Mutating a nanobody against bacterial lactaldehyde reductase

Target, bacterial lactaldehyde reductase: MLIAANMAGIAFSNAQVGLVHALAHSVGAKFKVHHGLANSILLPACLRYNADACGEIYLNILSALGVNIERIQPDEAGDVLADKIVEFTKKLSLPQKLRDVGVPEKGLKECSEIALSDGAIIYNPKFVTDSTEILRIYQLAW

Starting nanobody: DVQLQASGGGSVQAGGSLRLSCVASQNLSNLIAMGWYRQVPGSQRERVALIRGGRIKYAGSVEGRFTISRDNAKNSIYLQMNNLKPEDSAVYYCRAIGFPSYWGQGTQVTVSS

A model of the two together, with the target as the first chain:
């Protein structure tokens, strides 16, 4: 509970509101997926997408969670953080995939186009200009 | 679950070469990245080589001596290790990064002076 609450809070602070929120809002609006559940499913995939741009931020989060970051490269910190979130949500028996919560594969393309237009996308550390990148994230999480 | 089977380790004298292989049990077409890591007892695993988005990165200590490659048709990645040094001795693990990520079992490399 405490570690998960800390990880979710840190991940949704200033640096992560954009991409995860935009993607979760789109599938929630289109397919009636609970916003918090959509966030938890999409967060690991978004962390991996941002891994090569957000290393210092993700290392700080890992350090704050008590992880020894001595041998963690900045560009792998997002993958390490994603792994820990998946490990935790599996222990809680939470759904891991968008398909598990009623999102059809054919709906992902429309969701990616809607998410690109979401104002929250501008806060993502990587500049996102193409819904194809968003579709790839959805497909990874589907 | 995907299983990653690493092989090709062994003992070699300093200056020698080894080629490590890592075979996946299933097609890994959805991978974001693949790499090799190594671990000396009592330490954390450290990254040796990574392929992410078509880019290859090496640890500074192995750059110029090690080459990572991938054969998608065989669901395999490789690590060619040349000019081996005693400090390269470790258990080597392959990693497939996706959603979820997977680790191989590891293969021992021992380099004698």
């Amino acid at each position: 509970m405490l570690i998960a609450a800390n990880m979710a809070g840190i991940a949704f602070s200033n640096a992560q509101v954009g991409l995860v929120h935009a993607l979760a809002h789109s599938v929630g609006a289109k397919f009636k997926v609970h916003h918090g559940l959509a966030n938890s499913i999409l967060l690991p995939a978004c962390l991996r997408y941002n891994a090569d741009a957000c290393g210092e931020i993700y290392l700080n989060i890992l350090s704050a969670l008590g992880v020894n970051i001595e041998r963690i490269q900045p560009d792998e910190a997002g993958d390490v953080l994603a792994d820990k979130i998946v490990e935790f949500t599996k222990k809680l028996s939470l759904p891991q995939k968008l398909r598990d919560v009623g999102v059809p594969e054919k709906g992902l393309k429309e969701c990616s186009e809607i998410a690109l237009s979401d104002g929250a996308i501008i806060y993502n550390p990587k500049f996102v200009t193409d819904s194809t990148e968003i579709l790839r994230i959805y497909q990874l999480a589907w | 679950d995907v299983q990653l089977q690493a092989s090709g380790g062994g003992s070699v004298q300093a200056g020698g070469s080894l080629r490590l292989s890592c075979v996946a049990s299933q097609n890994l077409s959805n991978l974001i990245a693949m790499g090799w890591y190594r671990q000396v007892p009592g330490s954390q695993r450290e990254r040796v080589a990574l392929i992410r988005g078509g880019r290859i990165k090496y640890a500074g200590s192995v750059e110029g001596r090690f080459t990572i490659s991938r054969d998608n048709a065989k669901n395999s990645i490789y690590l060619q290790m040349n000019n081996l040094k005693p400090e390269d001795s470790a258990v080597y693990y392959c990693r497939a990064i996706g959603f979820p990520s997977y680790w191989g079992q590891g293969t021992q490399v021992t380099v004698s002076s």

None of these binders was made or tested; all structures and binding effects are computed predictions.

1. Problem: Is I32L+K57Y harmful or helpful to the complex with the target? Solution: Harmful, by prediction. The mutations reshape a hydrophobic side chain in the binder's CDR1 and replace a positive charge with an aromatic ring in CDR2. Neither design can be placed reliably on the target, so contacts cannot explain the result. The starting nanobody remains the incumbent, the best design so far and the parent of the next mutant.

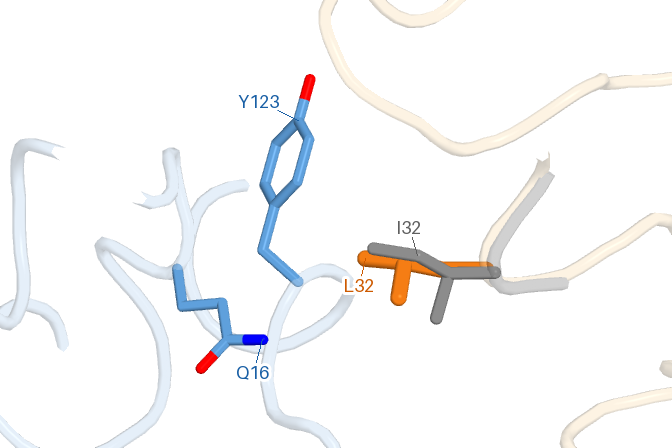
I32L near target Gln16 and Tyr123, with the old binder laid onto the new pose, the old side chain gray, the new one orange and target residues blue. In every panel, a dashed line is a polar contact in that particular model; the text follows the consensus of the predictions, so the two can differ.

2. Problem: Gain, loss or no change from R52E? Solution: A predicted loss. This reverses a charge in CDR2, but the binding position is still too uncertain to supply a reason. The incumbent keeps Arg52.

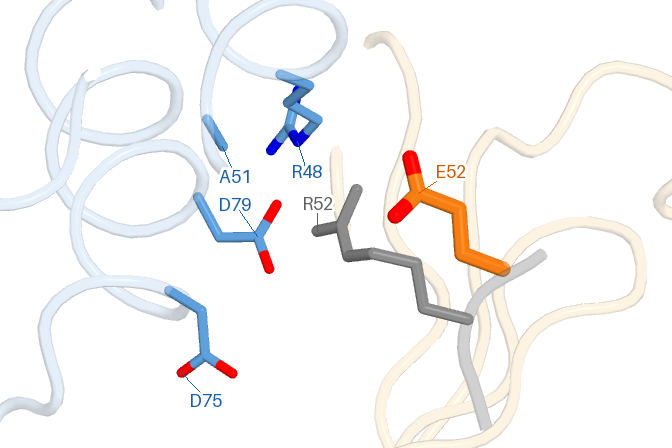
R52E with target Arg48, Ala51, Asp75 and Asp79.

3. Problem: In which direction does F99H+P100A shift affinity? Solution: Sharply upward, by prediction. With these CDR3 mutations, the binder takes up a well-defined position. Its His99 rests against target Gln96 and hydrogen-bonds to it, while its backbone bonds to target Arg48. Binder Ala100 only grazes target Arg48, Asp83 and Val86. A polar ring and a backbone freed from proline could both help, and this mutant cannot separate them. It becomes the incumbent.

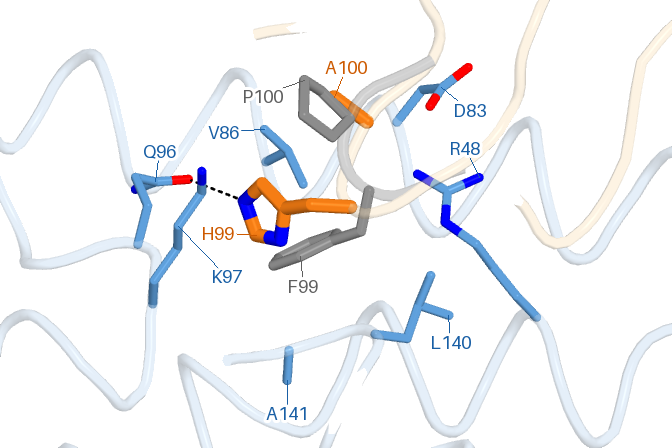
F99H+P100A with target residues including Arg48, Asp83, Val86 and Gln96.

4. Problem: Is the R95H+H99Q mutant a stronger or weaker binder than the incumbent? Solution: Weaker, as modelled. In CDR3, Arg95 forms a salt bridge with target Asp83, whereas the shorter, mostly uncharged histidine finds no lasting contact. Binder Gln99 trades target Arg48 and Gln96 for Leu140 and the backbone of Gln139. Backbone hydrogen bonds from binder Gly98 to target Arg48 and binder Ser101 to target Asp83 also disappear. Either mutation could be responsible, and neither is kept.

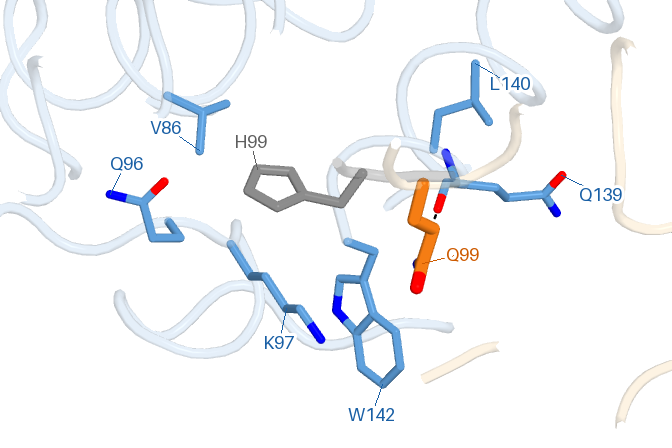
H99Q with target residues including Gln96, Gln139 and Leu140.

5. Problem: Should G98L go into the affinity-maturation round? Solution: No; it is predicted to undermine binding. Leucine at this CDR3 position loses glycine's backbone hydrogen bond to target Arg48 and merely brushes that residue and target Leu140. Binder Ile32 gains contact with Leu140, but binder His99 lets go of target Gln96. The branched side chain may unseat the loop.

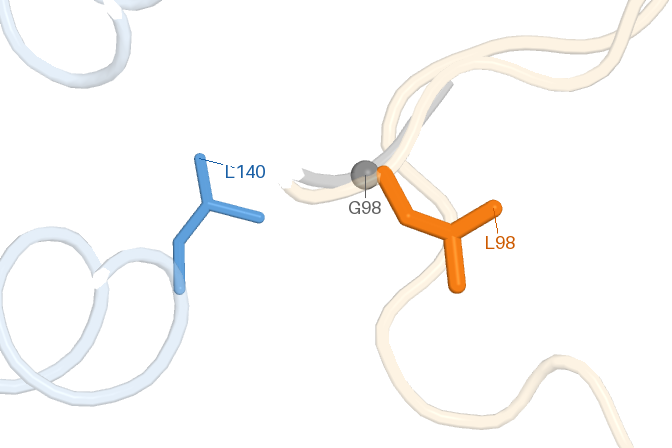
G98L with target Leu140.

6. Problem: Is K57P harmful or helpful to the complex? Solution: Very helpful, by prediction. This is surprising, since Lys57 in CDR2 forms a salt bridge with target Asp75, which proline scarcely reaches. Elsewhere, binder Ile32 gains packing against target Leu140, and framework Gln44 settles against target Asn68 and hydrogen-bonds to its backbone. Proline restricts backbone motion and may favor a better overall seating. This mutant becomes the incumbent.

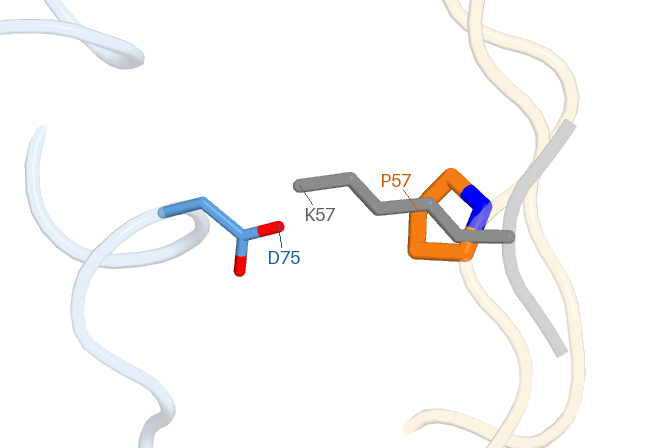
K57P with target Asp75.

7. Problem: Gain, loss or no change from I32W+H99N? Solution: Essentially no predicted change. In CDR1, the larger Trp32 keeps isoleucine's contacts with target Arg48 and Leu140 and adds Tyr49, while the backbone of binder Leu31 bonds to target Arg136. In CDR3, Asn99 makes only glancing contacts in place of histidine's packing and hydrogen bonds, and Gly98 loses its bond to target Arg48. Gains in one loop may offset losses in the other. The incumbent stays.

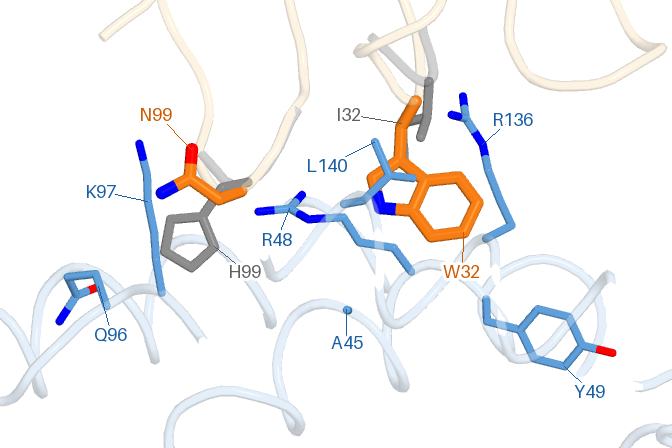
I32W+H99N with target residues including Arg48, Tyr49, Gln96 and Leu140.

8. Problem: In which direction does G98E shift affinity? Solution: Neither; predicted affinity is about unchanged. Glutamate preserves the backbone bond to target Arg48. Binder His99 exchanges target Gln96 for Pro44 and Ala141, binder Ser101 loses its backbone bond to target Asp83, and binder Arg95 approaches the similarly charged target Arg48. These shifts appear tolerable, but the incumbent keeps Gly98.

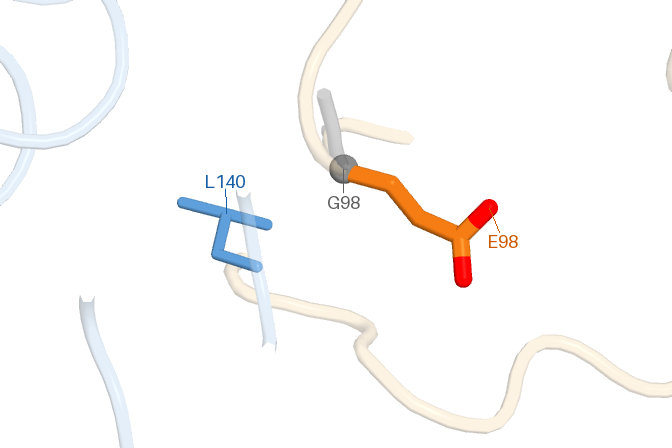
G98E with target Leu140.

9. Problem: Is the A100P mutant a stronger or weaker binder than the incumbent? Solution: Much weaker, as modelled. Restoring the original proline removes alanine's light contacts. Neighboring His99 loses its hydrogen bonds to target Arg48 and Gln96 and lies against Pro44 and Leu140 instead. A new bond from binder Ser101 to target Arg48 does not rescue it. Proline probably distorts CDR3, which suggests that its removal contributes to the gain in mutant 3. Ala100 stays.

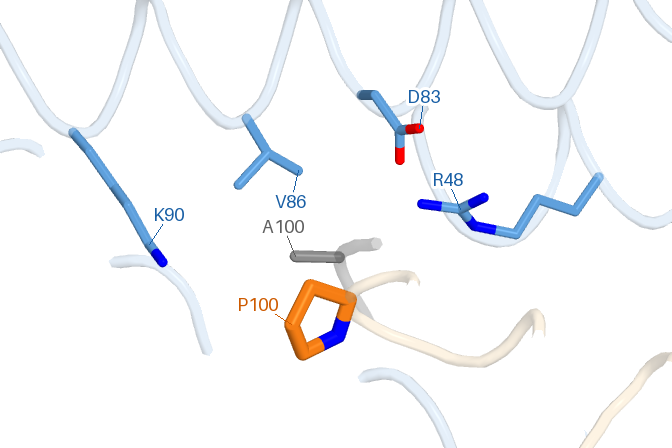
A100P with target Arg48, Asp83, Val86 and Lys90.

10. Problem: Should I97V go into the affinity-maturation round? Solution: No; predicted binding suffers badly. Ile97 in CDR3 lies against target Arg48 and Asp79, while valine, one carbon smaller, reaches only Arg48. Even charged residues offer carbon surfaces for packing, and spanning these two appears valuable.

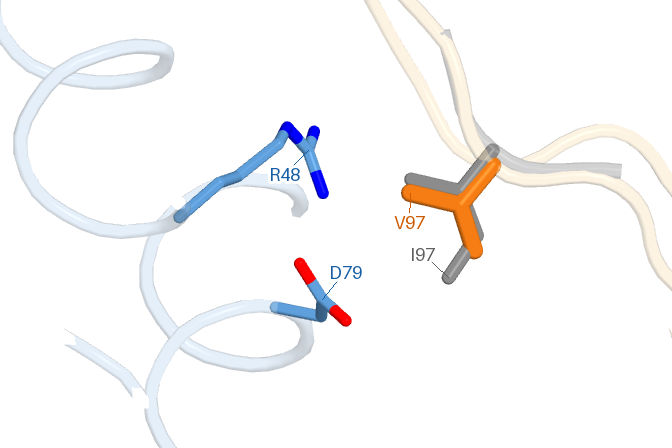
I97V with target Arg48 and Asp79.

11. Problem: Is G98S harmful or helpful to the complex? Solution: Neither; it is predicted to be roughly neutral. Serine retains the backbone bond to target Arg48, although binder His99 parts from target Gln96. That parting also occurs with glutamate and leucine, so leucine's penalty more plausibly reflects the broken backbone bond. The incumbent is unchanged.

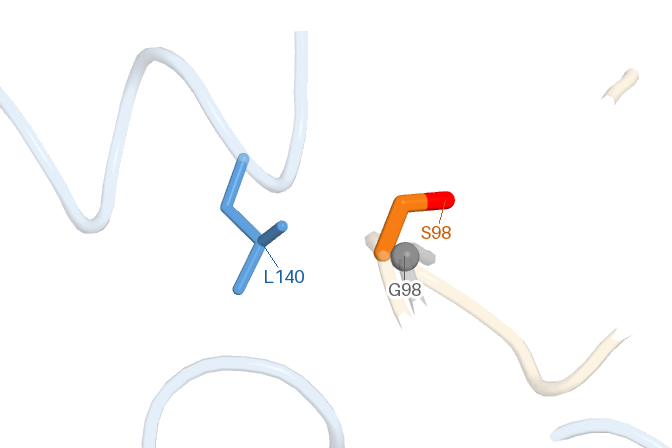
G98S with target Leu140.

12. Problem: Gain, loss or no change from H99Y? Solution: A predicted gain. Tyrosine keeps histidine's backbone bond to target Arg48 and its packing against Val86 and Gln96, and extends to target Ile41, Pro44, Leu140 and Ala141. A hydrogen bond to the Ile41 backbone replaces the one to Gln96. The larger ring seems to fill this mostly hydrophobic pocket better, with its hydroxyl as a polar anchor. Although binder Arg95 moves near the positive target Arg48, this mutant becomes the incumbent.

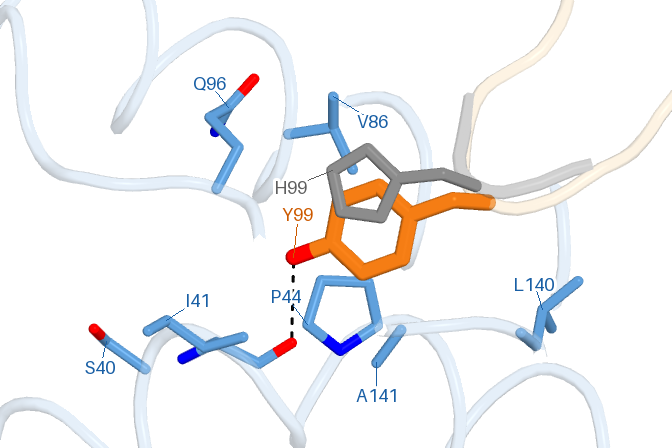
H99Y with target Ser40, Ile41, Pro44, Val86, Gln96, Leu140 and Ala141.

13. Problem: In which direction does P57D+I97L shift affinity? Solution: Steeply downward, by prediction. Binder Asp57 puts a negative charge beside target Asp75, where proline is uncharged, and binder Arg55 loses its salt bridge to that aspartate. Binder Leu97 holds on to target Asp79 but not Arg48. Repulsion and poorer packing may both contribute, and neither mutation is kept.

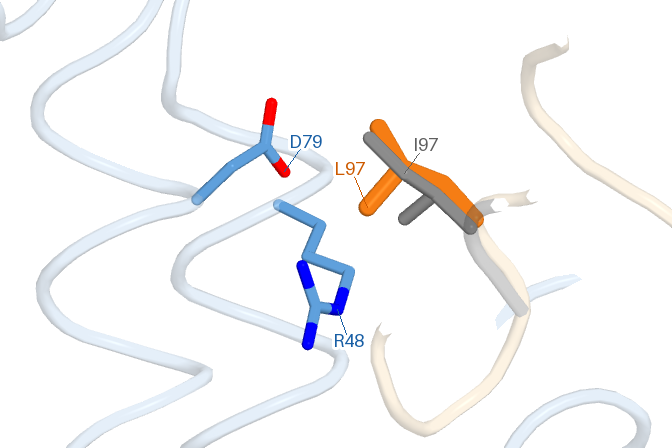
I97L with target Arg48 and Asp79.

14. Problem: Is the mutant with I97L alone a stronger or weaker binder than the incumbent? Solution: Weaker, as modelled. Like isoleucine, leucine meets target Arg48 and Asp79, but binder Ser101 loses its backbone bond to target Asp83. Mutant 8 tolerates that loss, so the contacts explain little; isoleucine's branching may simply fit better. The larger drop in mutant 13 suggests an added cost from P57D. Ile97 stays.

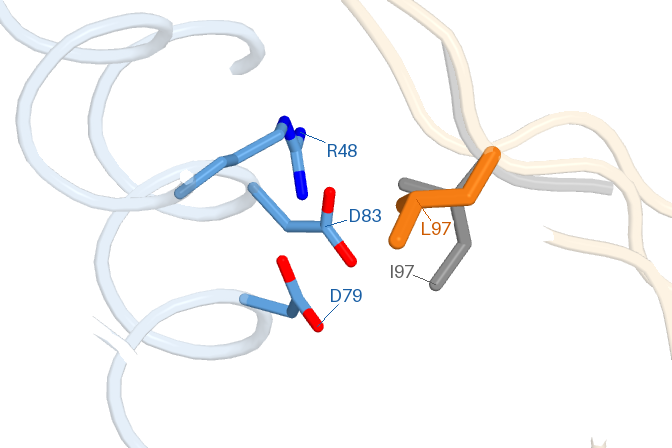
I97L with target Arg48, Asp79 and Asp83.

15. Problem: Should G98Y+S101R go into the affinity-maturation round? Solution: No; it is expected to weaken binding. In CDR3, Tyr98 keeps the backbone bond to target Arg48. Binder Arg101 replaces serine's hydrogen bonds to target Asp83 with a salt bridge and leans on target Asp79, but brings positive charge near Arg48. Binder Tyr37, Arg47 and Arg52 gain contacts, while framework Gln44 leaves target Asn68 and framework Glu46 loses its salt bridge to target Arg71. The binder seems to shift, and neither mutation can be blamed alone.

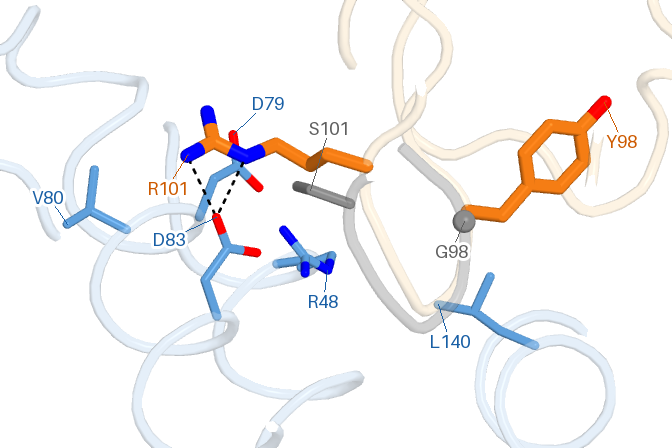
G98Y+S101R with target residues including Arg48, Asp79, Asp83 and Leu140.

16. Problem: Is G98D harmful or helpful to the complex? Solution: Neither; the computed effect is roughly neutral. Like glutamate, aspartate preserves the backbone bond to target Arg48, while binder Ser101 loses its backbone bond to target Asp83. A negative charge here offers no evident advantage, so Gly98 stays.

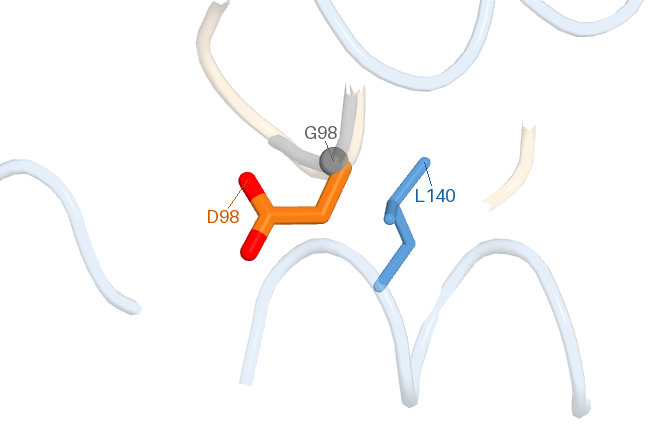
G98D with target Leu140.

17. Problem: Gain, loss or no change from S101T? Solution: A large predicted loss. Threonine keeps serine's side-chain hydrogen bond to target Asp83 but loses the backbone one, a loss that other mutants tolerate. As in mutant 15, framework contacts with target Asn68 and Arg71 break. Binder Tyr37 and Arg95 now engage target Glu76, and binder Arg47 meets target Gln73. The extra methyl group may push the whole binder into a poorer position. Ser101 stays.

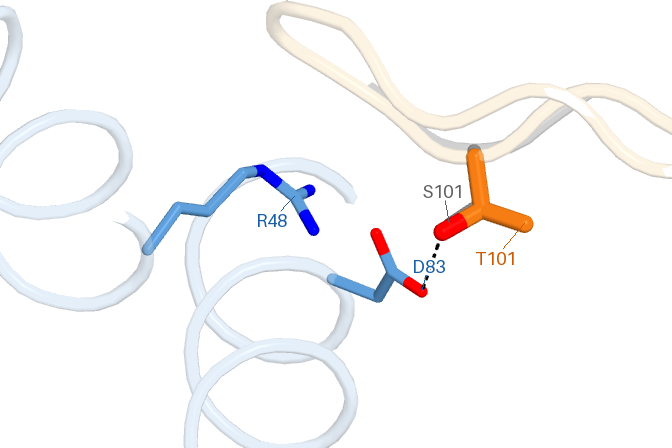
S101T with target Arg48 and Asp83.

The best design overall is mutant 12, which carries K57P+F99Y+P100A relative to the start. It has a confidently modelled interface and is predicted to bind far better than the starting nanobody.

Final sequence: DVQLQASGGGSVQAGGSLRLSCVASQNLSNLIAMGWYRQVPGSQRERVALIRGGRIPYAGSVEGRFTISRDNAKNSIYLQMNNLKPEDSAVYYCRAIGYASYWGQGTQVTVSS

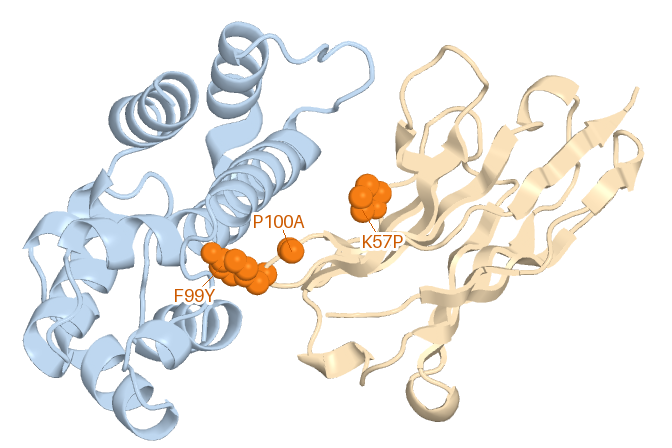
The final complex, with the target pale blue, the binder pale orange and the side chains of K57P+F99Y+P100A as orange spheres.

The predictions favor a binder whose CDR3 fits closely around target Arg48. In that loop they favor isoleucine at 97 to span target Arg48 and Asp79, tyrosine at 99 to fill the pocket by target Ile41, alanine over proline at 100, and a small serine at 101 to bond with target Asp83. Position 98 accepts glycine, serine or an acidic residue, all of which keep its backbone bond to Arg48.

Around this core, the favored design has proline at 57, a hydrophobic residue at 32 against target Leu140, and complementary charges. Binder Arg47 and Arg55 pair with target Asp75, binder Arg52 with target Asp79, and binder Arg95 with target Asp83. Framework Gln44 and Glu46 hold the target loop bearing Asn68 and Arg71.

The predictions disfavor valine or leucine at 97, leucine at 98, proline at 100, threonine at 101, glutamate at 52 and probably aspartate at 57. At 97 and 101, even a difference of one carbon carries a large predicted cost.